# Substitutions in a minibinder against a Christiangramia DinB family protein

The surface covered by the binder, on a DinB family protein from Christiangramia, centred on two strands and the short loop joining them, and extended over neighbouring loops and helices rich in charged side chains. All structures and outcomes described here were computational predictions, and none came from an experiment.

Target sequence: MSTEEEIENLKFPIGEFEIPEQVSVENIRDYIDEVARLPQALIEEVEHLDQDQLQMVYRPEGWNIRQLVHHIADSHMSAFMRFKWALTEDEPTIKAFNEKGFAELADSKFTPVTLSLGFLKALHAKWIILLENMSTEDFERTFIHPESGFRYSLKQSLANYAWHGKHHLEHIIELKKREGWD

Starting minibinder, 91 residues: GLSEKEKRGIRVAFQKLWKKRKEGKLSEEEVKALDEANELLMKIVGNPDGDDSDTGLSEEEKKEIKKKAFKILMELLKLSEEEFEEFLEKY

Computed backbone of the complex, before any changes:
Amino acid sequence: MSTEEEIENLKFPIGEFEIPEQVSVENIRDYIDEVARLPQALIEEVEHLDQDQLQMVYRPEGWNIRQLVHHIADSHMSAFMRFKWALTEDEPTIKAFNEKGFAELADSKFTPVTLSLGFLKALHAKWIILLENMSTEDFERTFIHPESGFRYSLKQSLANYAWHGKHHLEHIIELKKREGWD
Amino acid sequence: GLSEKEKRGIRVAFQKLWKKRKEGKLSEEEVKALDEANELLMKIVGNPDGDDSDTGLSEEEKKEIKKKAFKILMELLKLSEEEFEEFLEKY
């Protein structure tokens, strides 16, 4: 296996996100279930890690586990707000955020992971209530991303964040396996 | 993929076209074309918020998708190929 192939496998352990061509009612239910499961799954993978383990990067030049946990919180907070904007405004332009810049801030680098784990539990509980009460028409609502100019539907956004949570959870699981941790 | 100049030009193109759509200035056929261009370019750009994005597409596949999407944008903006190249360089 080449070095480039090894890095690619570390970067995308469950493959890259592919925007689905169709999103059925059954797909939406599955995505909601994935989003609902993420906080507890993440807690189980990281709650017992010590400080040295939390400082381990998941790939060369990537984030450490602490930064990954806080990134998930930041990213999913942003996603939740985008849902609320798209549900209350007509095709709003949302706010982009600099995930690399955010990961270097003090609350990402020096804060106990338990803070973002607790935040994610509460955030996802509210998010699931919102998702389970959205109509078919609500999932077709859209927003515009300011950096790309592209229009995204809420069903596409839901699919993306179901993948995103698993994507980063798998980064952590695979690192633990490579290092031989519990 | 897309150069930084191309990304900026595409952003401006979409801003102009979404505004026209919102104002009712695009035909139903033009709206479908705009939606198609949006979907095509999303396939080759990835996540605009971060750098962990990549696509599973080869460089040849990305080039073909870009070519198709740019043709649609040129037609919607009513620009010749030369004018579209200038449009992309402007921003």
């Amino acid at each position: 296996m080449s070095t480039e192939e090894e890095i690619e496998n570390l970067k995308f352990p469950i493959g890259e996100f592919e925007i689905p061509e169709q999103v059925s009612v059954e797909n939406i239910r599955d995505y909601i279930d994935e989003v609902a499961r993420l906080p507890q799954a993440l807690i189980e993978e990281v709650e017992h890690l010590d400080q040295d383990q939390l400082q381990m990067v998941y790939r060369p030049e990537g984030w450490n586990i602490r930064q990954l946990v806080h990134h998930i919180a930041d990213s999913h907070m942003s996603a939740f707000m985008r849902f609320k904007w798209a549900l209350t405004e007509d095709e709003p332009t949302i706010k982009a955020f600099n995930e690399k810049g955010f990961a270097e801030l003090a609350d990402s680098k020096f804060t106990p992971v338990t803070l973002s784990l607790g935040f994610l539990k509460a955030l996802h509980a509210k998010w699931i209530i919102l998702l389970e009460n959205m109509s078919t028409e609500d999932f077709e609502r859209t927003f515009i991303h300011p950096e790309s100019g592209f229009r995204y539907s809420l069903k596409q956004s839901l699919a993306n964040y179901a993948w995103h949570g698993k994507h980063h959870l798998e980064h952590i699981i695979e690192l633990k396996k490579r290092e031989g941790w519990d | 993929g897309l150069s930084e100049k191309e990304k900026r030009g595409i952003r401006v193109a979409f801003q102009k076209l979404w505004k026209k759509r919102k104002e009712g200035k695009l035909s139903e056929e033009e709206v479908k074309a705009l939606d198609e261009a949006n979907e095509l370019l999303m396939k080759i750009v990835g996540n605009p918020d971060g750098d962990d994005s990549d696509t599973g597409l080869s460089e040849e596949e990305k080039k073909e998708i870009k070519k198709k999407a740019f043709k649609i944008l040129m037609e919607l903006l009513k620009l010749s190929e030369e004018e579209f190249e200038e449009f992309l360089e402007k921003y």

Binder helices 1 and 2 surrounded target F150 with I10, F14, N38, L41, M42 and V45, while W18, D35 and N38 met target R151. The binder loop from P48 to G56 reached target H145, R82, R59 and E16, among others. Each mutant was made from, and compared with, the working design, meaning the best at that point. Residues are the binder's unless assigned to the target.

## D35A+L41H

D35A+L41H ranked lower than the starting design. D35 had formed a salt bridge with target R151, and L41 had rested against target F150. The mutant could not be placed reliably, so the lost charge pair and the more polar neighbour for the aromatic ring were only possible causes.

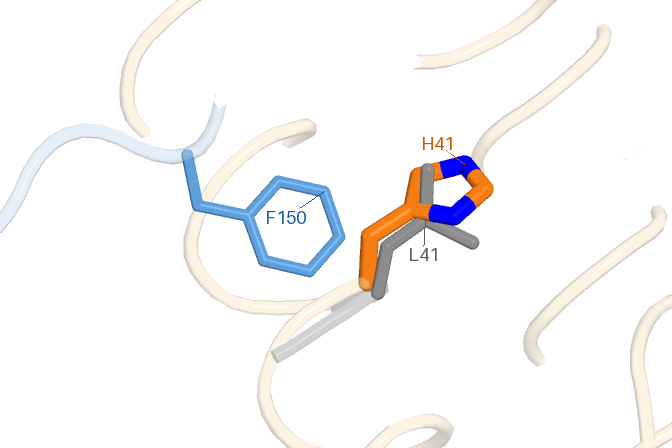
L41H beside target F150, with the old side chain in gray, the new one in orange and the target in blue. These views use one predicted model apiece and draw its polar contacts as dashes; some don't hold up in repeat predictions, and the text doesn't count them.

## F14R+D54S

F14R+D54S was predicted to bind far more weakly. F14 had covered target G149 and F150, while D54 had sat near the like charges of target E8 and E16. No dependable binding geometry emerged. Since serine should have eased that repulsion, a charge at the nonpolar position 14 seemed the likelier liability.

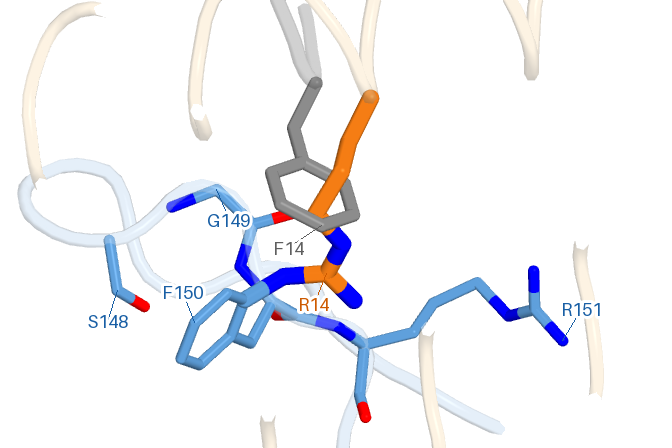
F14R with target S148, G149, F150 and R151.

## R11E+D51Y+G56M

With R11E+D51Y+G56M, the modelled interaction became much weaker. Originally, R11 lay against target E147 and S148, D51 paired with target K100, and the G56 backbone hydrogen-bonded to target E16. The new contacts were uncertain, but repulsion from target E147, a lost salt bridge or reduced loop flexibility could each have contributed.

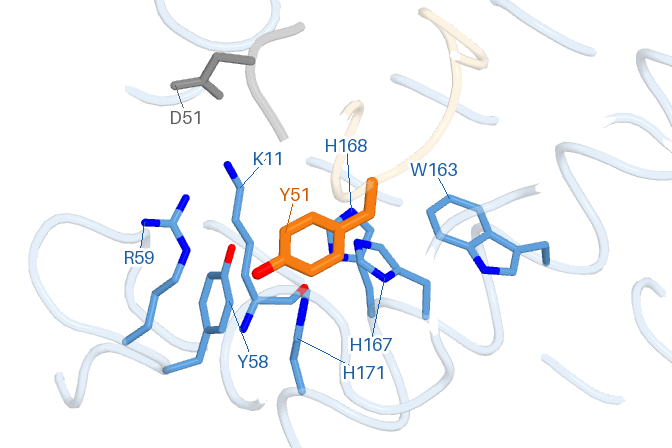
D51Y, laid onto the earlier design's pose, near target residues including K11, Y58, R59 and W163.

## F14L+E39Y

F14L+E39Y was predicted to bind far more tightly and became the working design. In helix 1, leucine kept the contacts with target G149 and F150. In helix 2, a glutamate that had only grazed target Q156 gave way to a tyrosine that lay against target I19 and E21 and hydrogen-bonded to the backbone of the former. N38 lost its contact with target F150. The tyrosine's new foothold was a plausible explanation, although neither substitution was tested alone.

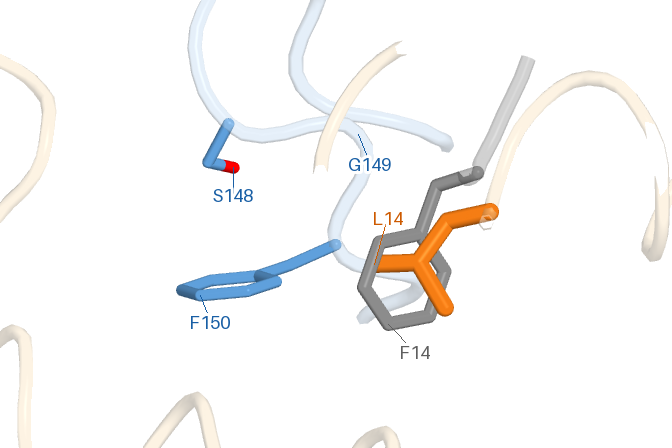
F14L with target S148, G149 and F150.

## Y39K+V45I+G56Y

Y39K+V45I+G56Y was markedly inferior by the score. Lysine gave up the hold on target I19 and scarcely reached target E21, while I45 stayed on target F150. Y56 added hydrogen bonds to target E16 and E18, and D54 paired with target K11, but N38, D51 and D54 each lost packing. The new polar contacts apparently could not offset these losses.

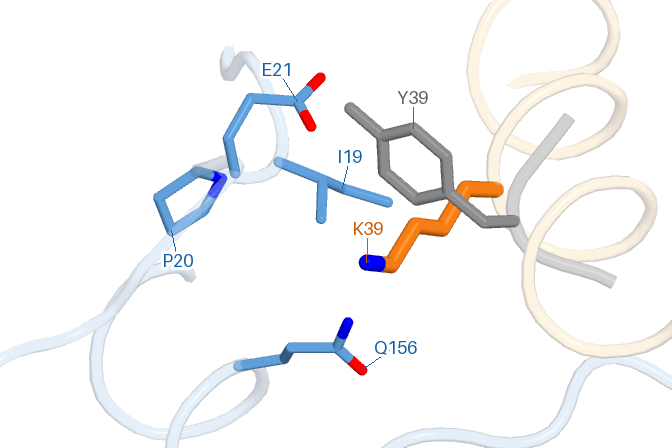
Y39K with target I19, P20, E21 and Q156.

## L14I+D52P

L14I+D52P ranked far lower. Isoleucine touched target F150 but no longer target G149, and proline lost the contact D52 had made with target F12. The binder shifted: P48 moved from target H145 to target F17 and I19, and D49 let go of target F97. Either isoleucine's branching near the helix backbone or proline's constraint on the loop may have disturbed the fit.

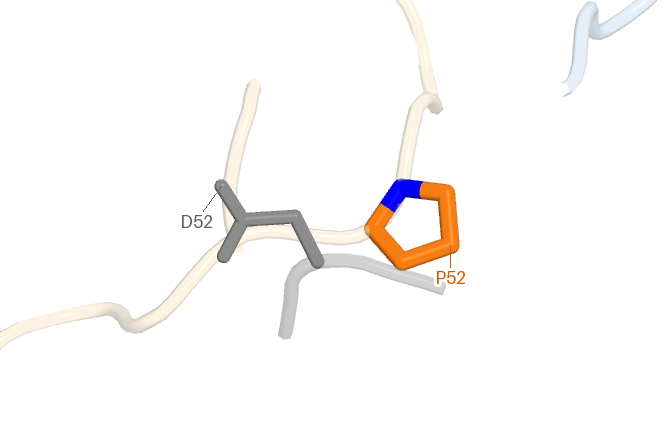
D52P, with the old binder laid onto the new pose and no target residue near enough to draw.

## R21S+K22M+L41M

R21S+K22M+L41M was predicted to weaken binding greatly. Serine removed a positive charge near target R151, and M41 still met target F150. M22, however, merely rested on target E91, whereas lysine had made a salt bridge with target D90 and a hydrogen bond to its backbone. Losing that anchor may have outweighed any relief from repulsion.

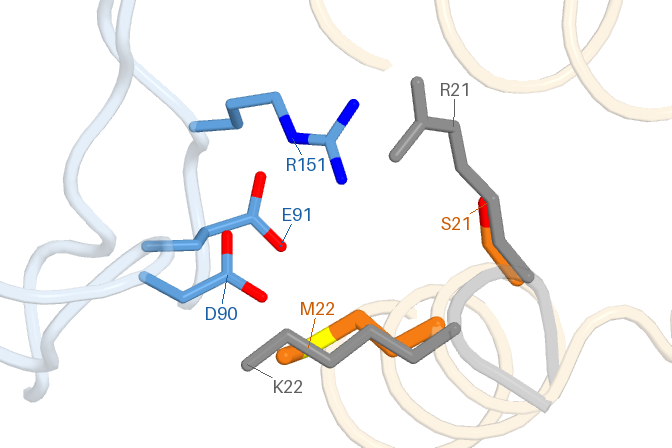
K22M and R21S with target D90, E91 and R151.

## R11H+D35Y+D51E

R11H+D35Y+D51E gave a much weaker modelled interaction. Y35 lay against target R151 but could not replace the salt bridge. H11 extended its contacts to target G149, which L14 ceased to touch. E51 traded a salt bridge with target K100 for one with target R59 and hydrogen-bonded to target Y58, though it sat near the acidic target E99. As with D35A, removing the acid at position 35 was a plausible but unisolated cause.

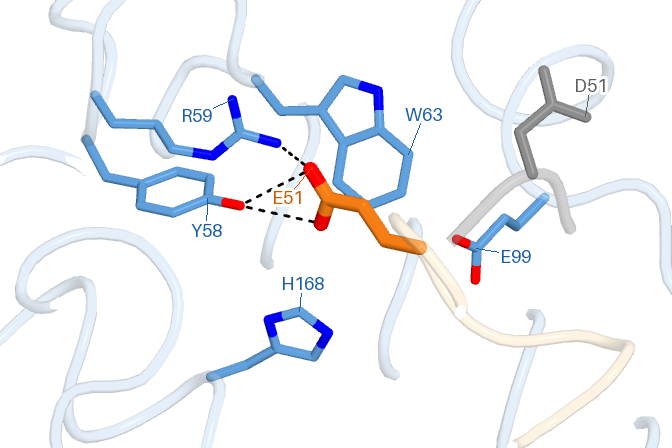
D51E, with the old binder laid onto the new pose, among target Y58, R59, W63, E99 and H168.

## L14D+R21K+K43A

The L14D+R21K+K43A mutant was predicted to bind much more weakly. Its position on the target was unresolved. R21K preserved the charge and K43 had hardly reached target I19, so suspicion fell on L14D: burying a carboxylate against target G149 and F150 would strip it of water without supplying a countercharge.

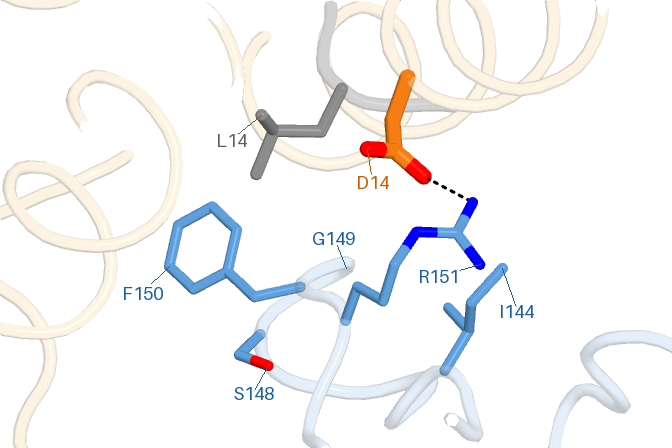
L14D with target I144, S148, G149, F150 and R151.

## R11E+D49Q

By the score, R11E+D49Q was far inferior. D49 had tied the loop down through a salt bridge with target R82 and hydrogen bonds to target H145 and the target F97 backbone. Neutral glutamine abandoned that network for target Y161. E11 kept target S148 but lost target E147, and K22 lost its hydrogen bond to target D90. The broken aspartate network probably mattered, though the charge reversal could also have hurt.

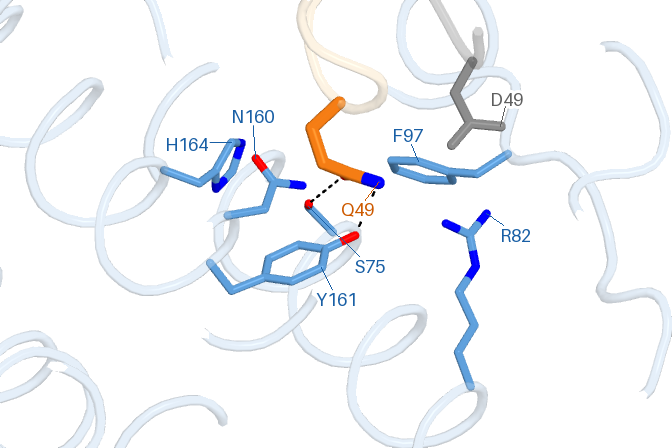
D49Q, with the old binder laid onto the new pose, near target residues including R82, F97 and Y161.

## R11A+P48S

R11A+P48S was predicted to strengthen binding, and both substitutions were carried forward. Alanine retained only the contact with target S148. The binder's new serine stayed against target H145 and hydrogen-bonded to target S148 and Y152. Q15 gained a hydrogen bond to the target P146 backbone, while Y39 lost its own to target I19 and D54 left target F12. Less bulk at position 11, the new polar contacts, or both may have helped.

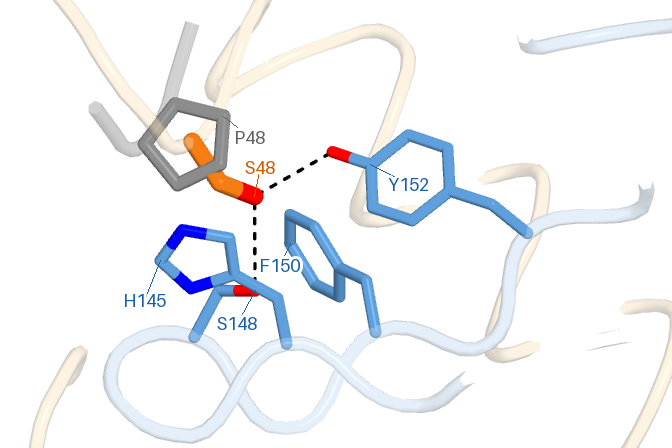
P48S with target H145, S148, F150 and Y152.

## D35E+L41A+G50S

D35E+L41A+G50S ranked about level with the working design and was not kept. E35 preserved the salt bridge with target R151 and added packing, A41 still touched target F150, and S50 hydrogen-bonded to target E99. The D51 and G56 backbones lost hydrogen bonds to target E99 and E16, respectively, so gains and losses may have cancelled.

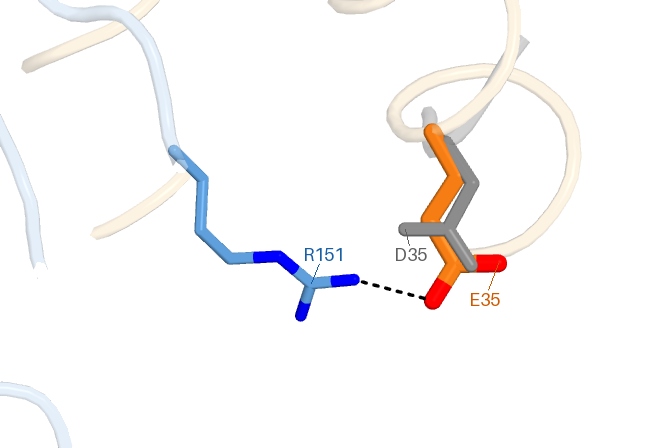
D35E beside target R151.

## L14I+N38E

L14I+N38E was predicted to weaken binding sharply. L14 had covered target G149 and F150, and N38 had hydrogen-bonded to the target R151 backbone. Without a trustworthy model of the mutant complex, the cause stayed open. Isoleucine may again have fitted poorly, and glutamate, being longer and lacking an amide donor, may have been unable to replace asparagine.

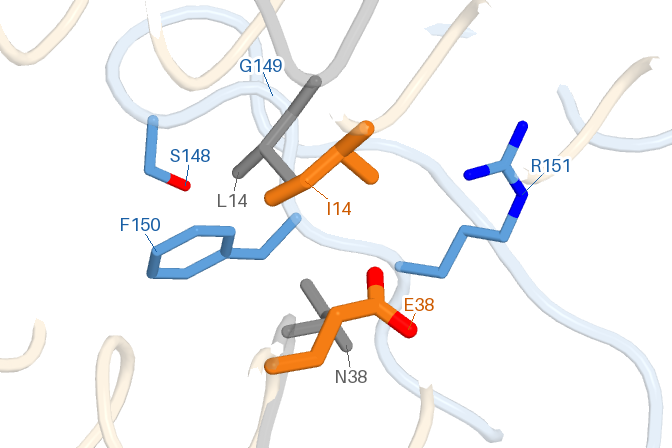
L14I and N38E with target S148, G149, F150 and R151.

## R21Q+V45M

The modelled interaction got weaker with R21Q+V45M. Glutamine replaced a like-charge approach to target R151 with a hydrogen bond, but surrendered a salt bridge with target E91. K22 took up that pairing and lost its hydrogen bond to target D90. M45 remained on target F150. Either the rearranged charges or methionine's extra bulk could have been responsible.

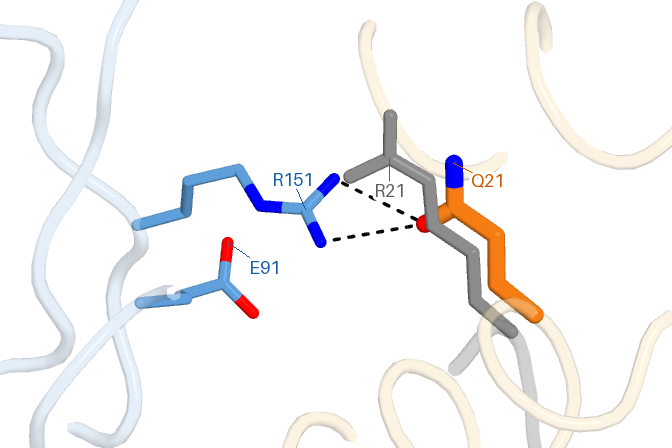
R21Q with target E91 and R151.

## A11P+D35E+N38D

A11P+D35E+N38D ranked much lower. The substituted residues' own contacts did not explain this: P11 touched target E147 and S148, E35 paired with target R151, and D38 kept the hydrogen bond to that arginine's backbone. In the loop, however, binder S48 released target H145 and S148, and D49 lost its hydrogen bond to target F97. Proline may have strained helix 1, or D38 may have been costly to bury.

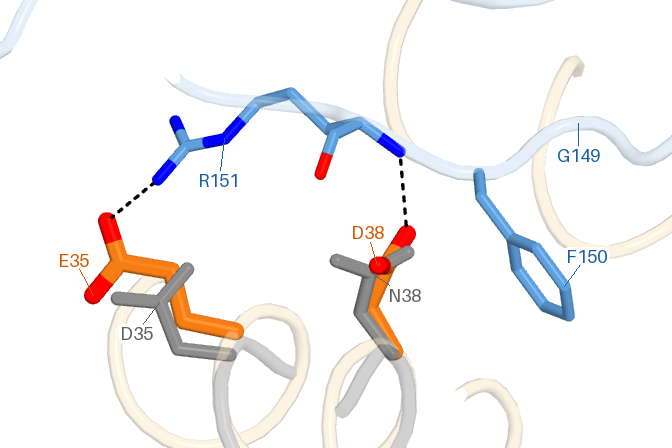
N38D and D35E with target G149, F150 and R151.

## A11E+M42I+S48G

A11E+M42I+S48G was greatly inferior by the score. No reliable arrangement of the complex was found. M42 had spanned target I19, F150 and Y152, which the shorter isoleucine might not manage. Glycine removed the serine's hydrogen-bonding hydroxyl, and E11 again risked repulsion from target E147.

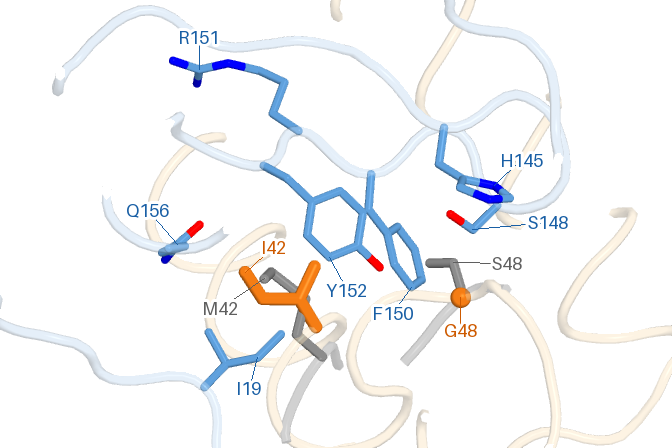
M42I and S48G among target residues including I19, H145, F150 and Y152.

## D35E+S48P+G50S

D35E+S48P+G50S was predicted to bind more tightly and became the working design. E35 both packed against and paired with target R151, S50 hydrogen-bonded to target E99, and K22 gained contact with target D90. The restored proline rested on target H145 and S148, suggesting that the serine's hydrogen bonds at position 48 were dispensable. D35E+G50S had brought no gain alongside L41A, so keeping leucine, restoring proline, or both probably made the difference.

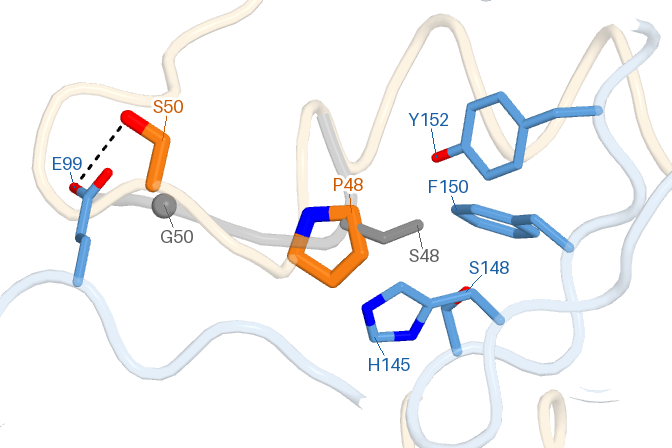
S48P and G50S with target E99, H145, S148, F150 and Y152.

## R11A+F14L+D35E+E39Y+G50S

The best design overall carried R11A+F14L+D35E+E39Y+G50S. It ranked far higher than the starting design, and its interface was predicted with confidence.

Final sequence: GLSEKEKRGIAVALQKLWKKRKEGKLSEEEVKALEEANYLLMKIVGNPDSDDSDTGLSEEEKKEIKKKAFKILMELLKLSEEEFEEFLEKY

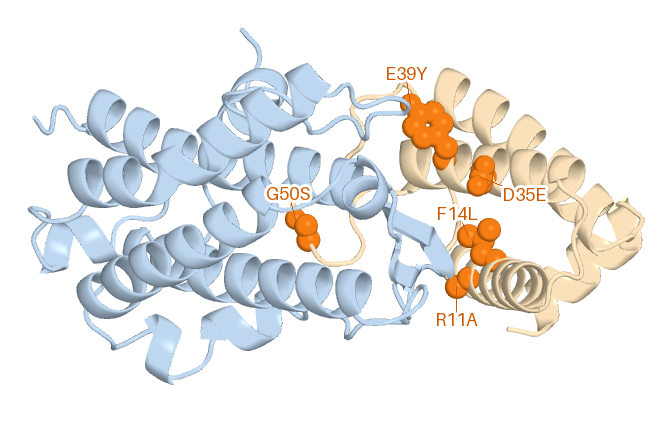
The whole final complex, with the target in pale blue, the binder in pale orange and side chains that differ from the start as orange spheres.

Because substitutions always came in groups, preferences at single positions remained inferences. The predictions favored a nonpolar cradle for target F150, built from L14, L41, M42 and V45, with W18 against target I144 and R151 and a tyrosine at position 39 reaching target I19. Target R151 was best served by an acid at position 35 for its side chain and asparagine at 38 for its backbone. At the edges, the predictions favored a small alanine at 11 and basic residues at 21 and 22, facing target D90 and E91. In the loop, they favored aspartate at 49 for target R82, and accommodated proline or serine at 48 and serine at 50.

The predictions argued against a charged residue or isoleucine at 14, glutamate or proline at 11, an acid at 38, lysine at 39 and proline at 52. They also disfavored mutants that removed the charge at 21, 22, 35 or 49, even when new contacts formed in its place.